Side-chain swaps in a minibinder against a DUF2147 protein

The target is a DUF2147 domain-containing protein from Bacteroidota.

Target sequence: MKNLKNVITVVFMTLFSITNYAQSQSEVAGDWVVGKQNTVIKIEQNDGIYCGTIISSDNPKAEIGKLMVKDLKVKKGKWKGKTYSPKRKEWYDAEFIPKENTLDVKIKVGFFSKTIEWVRK

Starting binder sequence: MSDMERFAGLLFDDLVEEMGSDAEKLKTDEQIRNYVIRWLRADKKVMPQLSPKQYREAVDAMSEILREDLQ

In silico complex, binder last:
Amino acid sequence: MKNLKNVITVVFMTLFSITNYAQSQSEVAGDWVVGKQNTVIKIEQNDGIYCGTIISSDNPKAEIGKLMVKDLKVKKGKWKGKTYSPKRKEWYDAEFIPKENTLDVKIKVGFFSKTIEWVRK
Amino acid sequence: MSDMERFAGLLFDDLVEEMGSDAEKLKTDEQIRNYVIRWLRADKKVMPQLSPKQYREAVDAMSEILREDLQ
């Protein structure tokens, strides 16, 4: 009978861990198509914070592995982070609004904002 | 640089990216200015953020930069 209690406890902890792991990877993570040259940004978790890098592009000048999204995490129920503009060589504050097949990236400059749509690959 | 100037720069960068090869069709100052006006006014989320003065300044600046880029 001692071993039965231990087995039940271990199974319960294992199920809890699997469920939490699956939830933490769902909304902003994935491969996202950006722009008109099939640039793909992979967003993934790194030590509890999400970042995004170029993994492919039809643009021969695109730098594979370039950081394009950083410091992305949930703050008060919203995904907030920064996105990079290669043309401006500047990071912008942004809200990331995940949907089923799209990610709306709302770039903020002071009180102004502009939204770009990224498409799930 | 002001927040308005930084924002206008982002708008211009998007215009250029969306224009692509359409640039070859813009020959006159009027065609250039009309393209900028049409592009900017189509954005129903950006337009309410601009005062009438900011709208005119954005059209003028983006048109001048576009003309220079096309030469």

Every structure and effect described here comes from a computed prediction of the interface, and none is measured.

Problem: What happens with glutamate in place of the binder's Lys45?

Solution: The modelled interface improves greatly, and this mutant becomes the working design. Lys45, in a loop, has no steady target contact. Glutamate lies against target Lys114 and Thr115 and hydrogen-bonds to the threonine's backbone and side chain. A negative charge probably also suits the neighbourhood of Lys114 better than a positive one.

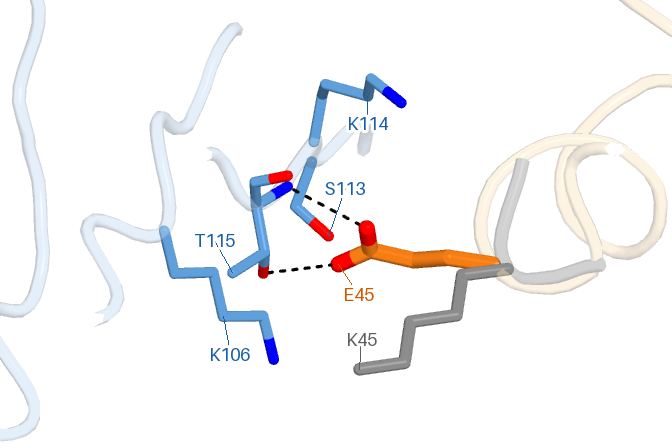
Glutamate (orange) in place of binder Lys45 (gray), with target Lys114 and Thr115 (blue). Here and below, any dashes link polar atoms that lie close in one sampled model; the text goes by what most predictions agree on, which may be fewer bonds.

Problem: How does arginine fare in place of Gln49, in a binder loop?

Solution: Predicted affinity is lower, so glutamine stays. Gln49 touches target Phe112 and hydrogen-bonds to the backbone of Ser113. Arginine still bonds to that serine, but leaves Phe112 and brings its positive charge near target Lys106, which likely repels it.

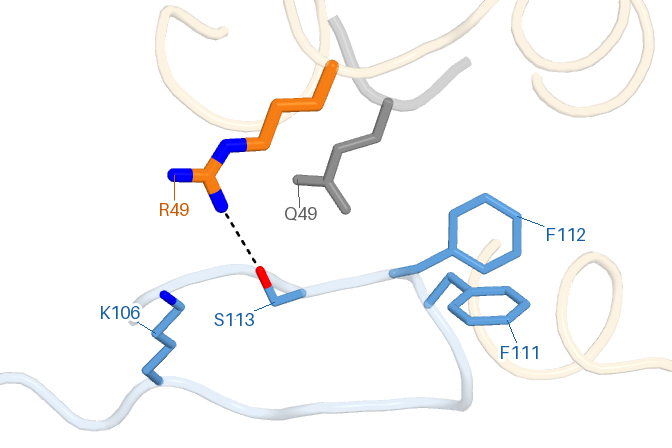
Arginine in place of binder Gln49, with target Lys106, Phe112 and Ser113.

Problem: What does tryptophan do in place of the binder's Glu45?

Solution: It brings a large predicted loss and is dropped. Tryptophan keeps the packing and backbone hydrogen bond with target Thr115, but loses the bond to its side chain and the contact with target Lys114. Binder Glu17 also loses its hydrogen bond to target Lys36. Bulk apparently cannot replace glutamate's polar, charged tip.

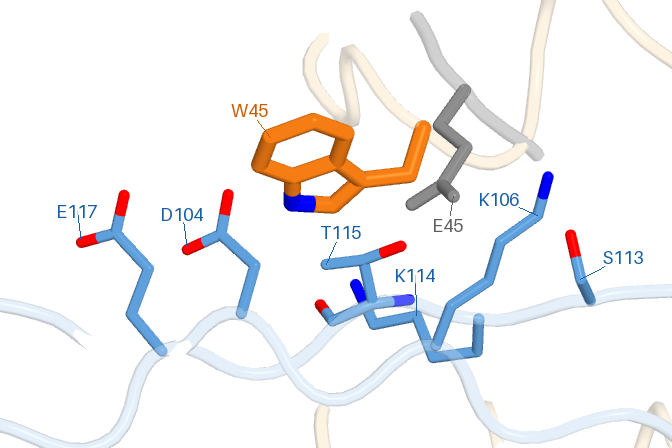
Tryptophan in place of binder Glu45, with target Lys114 and Thr115.

Problem: Suppose the binder's first helix has isoleucine in place of Met4 and valine in place of Phe12. What follows?

Solution: The pair comes out ahead in the prediction, and both swaps join the working design. Position 4 still rests on target Phe112, and position 12 still grazes target Arg88. Elsewhere, binder Leu10 reaches target Ile107 and binder Asp69 forms a salt bridge with Arg88, while binder Asp3 and Gln49 leave target Gly110 and Phe112, respectively. The helix may settle differently, but neither swap can be credited alone.

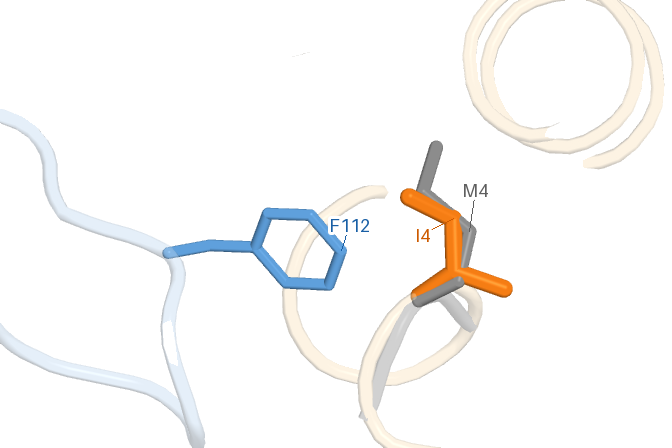
Isoleucine in place of binder Met4, with target Phe112.

Problem: What is the effect of tryptophan in place of Arg6, on the same binder helix?

Solution: The modelled interface deteriorates sharply, so arginine remains. Arg6 makes a salt bridge with target Glu90 and touches Val109. Tryptophan contacts both, plus target Tyr92, but cannot pair charges. The bridges from binder Asp13 and Asp69 to target Arg88 also vanish. The extra packing seems poor compensation.

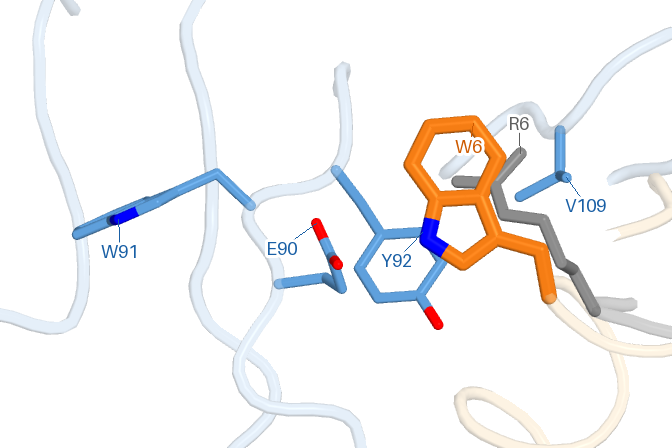
Tryptophan in place of binder Arg6, with target Glu90, Tyr92 and Val109.

Problem: What about asparagine in place of Asp13, further along the binder's first helix?

Solution: Predicted affinity is about the same, and aspartate is kept. The salt bridge to target Arg88 gives way to hydrogen bonds with target Ser85 and Arg88, which may make up for the missing charge.

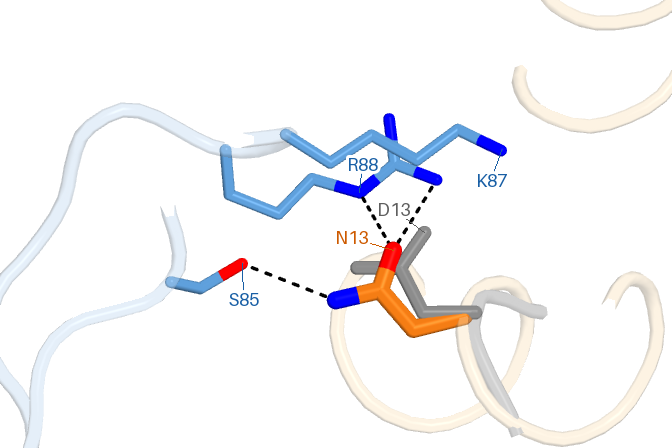
Asparagine in place of binder Asp13, with target Ser85, Lys87 and Arg88.

Problem: How does the binder respond to methionine in place of Ile4 and alanine in place of Gly9?

Solution: The prediction hardly moves, and neither swap is retained. Either side chain at position 4 meets target Phe112, though binder Asp3 shifts from that ring to target Gly110. Alanine's methyl group makes fuller contact with target Arg88, to no evident benefit.

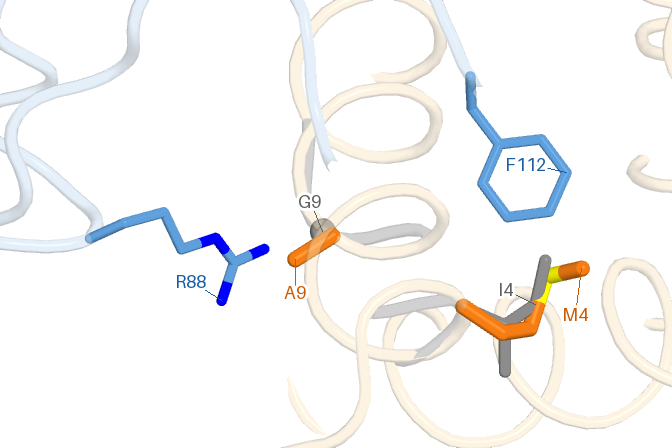
Methionine and alanine in place of binder Ile4 and Gly9, with target Arg88 and Phe112.

Problem: What comes of valine in place of the binder's loop residue Asp43?

Solution: The mutant draws level in the prediction, leaving the working design unchanged. Aspartate's salt bridge with target Lys114 disappears, and valine finds no lasting partner. Perhaps binder Asp14 and Glu45 supply enough negative charge nearby.

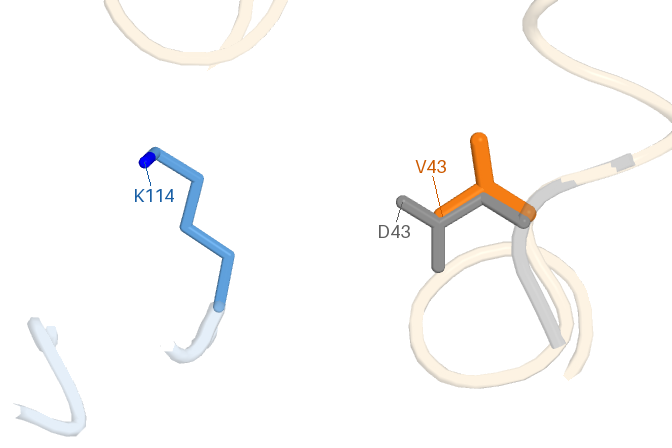
Valine in place of binder Asp43, with target Lys114.

Problem: What if the binder has aspartate in place of Glu18 and valine in place of Ile65?

Solution: Little change in affinity is expected, and both swaps are set aside. Position 18, in the first helix, goes from no steady contact to brushing target Lys36. Position 65, in the fourth, only skims target Arg88 either way. Both swaps preserve the chemistry at the interface's edge.

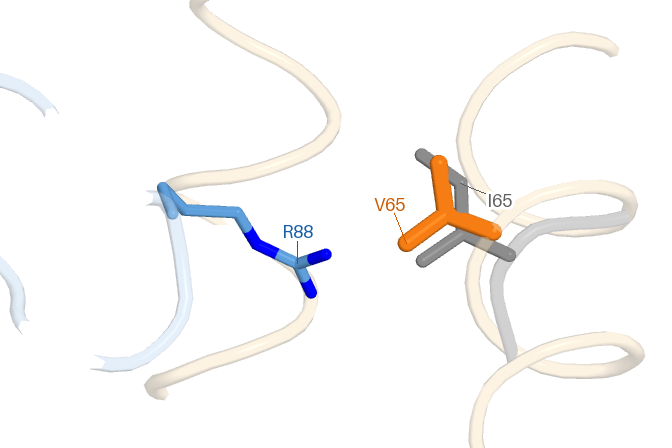
Valine in place of binder Ile65, with target Arg88.

Problem: How does a binder with methionine in place of Ile4 and aspartate in place of Gln54 compare?

Solution: There is no clear predicted gain or loss, so the working design stands. Position 4 and position 54, in the fourth helix, both lie against target Phe112 before and after. That ring appears to tolerate some variety in its neighbours.

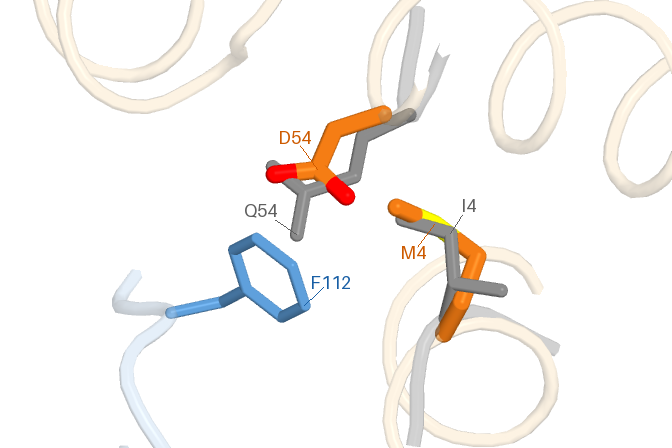
Methionine and aspartate in place of binder Ile4 and Gln54, with target Phe112.

Problem: What results from serine in place of Asp14, in the binder's first helix?

Solution: The modelled interface holds steady, and aspartate stays. Serine gives up the salt bridge to target Lys114, only lightly touching it and target Ile116. As with binder Asp43, a single bridge to this lysine looks dispensable.

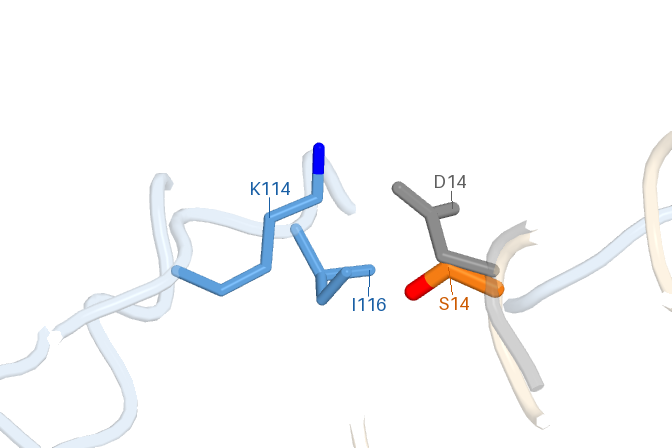
Serine in place of binder Asp14, with target Lys114 and Ile116.

Problem: How does methionine do in place of the binder's Asp13?

Solution: This swap is expected to reduce affinity and is not kept. Methionine rests against target Ser85 and Arg88, but the arginine loses its salt bridges to both binder position 13 and Asp69. Since neutral asparagine is tolerated, the site probably needs hydrogen bonding more than charge itself.

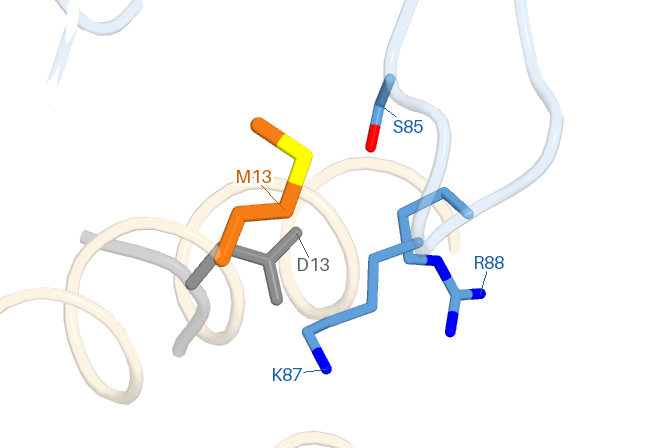
Methionine in place of binder Asp13, with target Ser85, Lys87 and Arg88.

Problem: What happens with valine in place of Leu10, midway along the binder's first helix?

Solution: Predicted affinity is higher, and the mutant becomes the working design. Leucine touches target Ile107, whereas valine also meets target Tyr92 and Lys114. Binder Asp14 gains packing against target Lys114 and Ile116. The shorter hydrophobic side chain may let the helix sit closer to the target's strands.

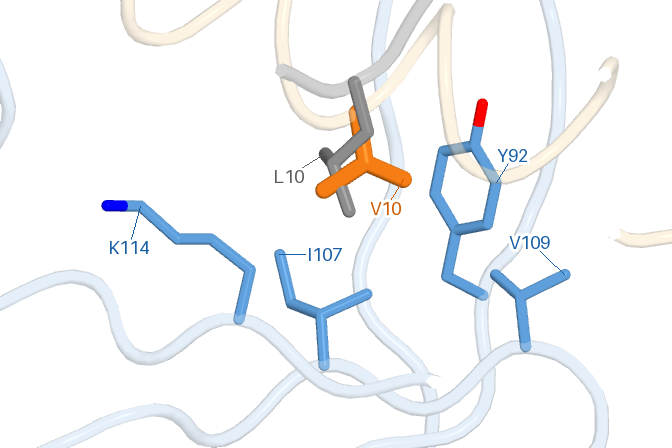
Valine in place of binder Leu10, with target Tyr92, Ile107 and Lys114.

Problem: What does alanine in place of the binder's Gly9 do by itself?

Solution: Predicted affinity barely shifts, so glycine remains. Glycine's backbone hydrogen bond to target Arg88 is replaced by packing against the same residue, seemingly an even trade.

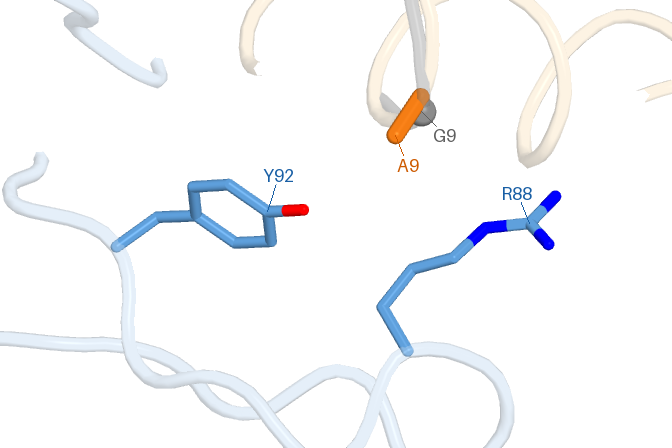
Alanine in place of binder Gly9, with target Arg88 and Tyr92.

Problem: What about tyrosine in place of Asp3, early in the binder's first helix?

Solution: The two are about equal in the prediction, and aspartate is retained. Asp3 touches target Val109 and Phe112, while tyrosine touches Val109 and Gly110. The larger side chain appears merely to relocate the contact.

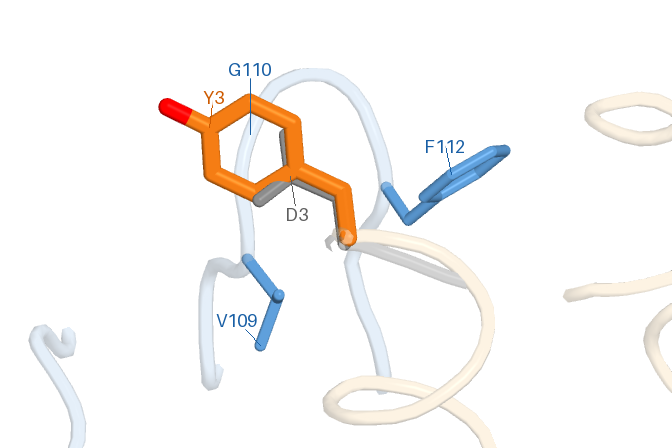
Tyrosine in place of binder Asp3, with target Val109, Gly110 and Phe112.

Problem: How does the binder fare with glutamine in place of both Val16 and Glu17?

Solution: The modelled interface is about as good as before, and neither swap is carried forward. Gln16 hydrogen-bonds to target Lys87, which valine scarcely reaches. Gln17 keeps the hydrogen bond to the backbone of target Lys36 but loses packing against it and Gly35. These changes may cancel, or each may matter little.

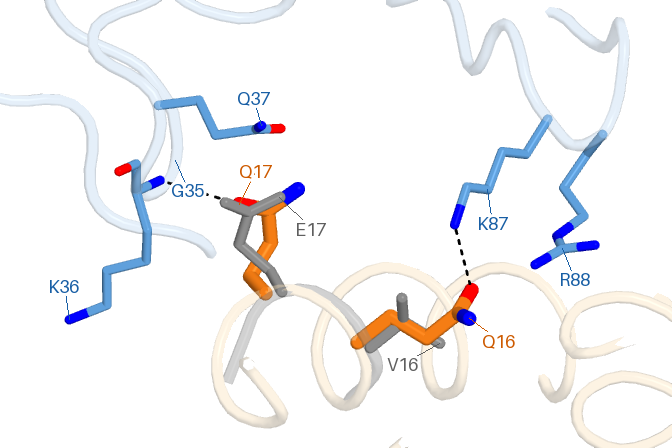
Glutamine in place of binder Val16 and Glu17, with target Gly35, Lys36 and Lys87.

The best design overall differs from the start by carrying Ile4, Val10, Val12 and Glu45. It comes out far ahead of the starting binder, with a confidently predicted interface.

Final binder sequence: MSDIERFAGVLVDDLVEEMGSDAEKLKTDEQIRNYVIRWLRADKEVMPQLSPKQYREAVDAMSEILREDLQ

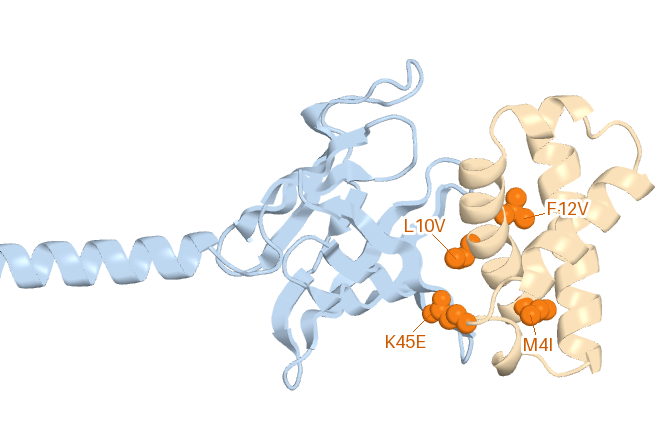
The final complex, with the target pale blue, the binder pale orange and side chains that differ from the start as orange spheres.

Against this target, the predictions favor an interface carried by the binder's first helix and a loop. In the loop, they favor glutamate at position 45, beside target Lys114 and Thr115, and neutral glutamine at 49, bonding to target Ser113. In the helix, they favor arginine at 6 for target Glu90, compact valine at 10 against target Tyr92 and Ile107, and aspartate or asparagine at 13 for target Arg88. Binder Ile4 and Val12 are favored as a pair. Binder Phe7 lies across target Val109 and Phe112 to Lys114, though no mutant tests it.

Binder positions 3, 9, 14 and 43 tolerate the swaps tried. The choices to avoid, by prediction, are tryptophan at 6 or 45, methionine at 13 and arginine at 49, which trade polar partnerships for hydrophobic bulk or bring like charges together.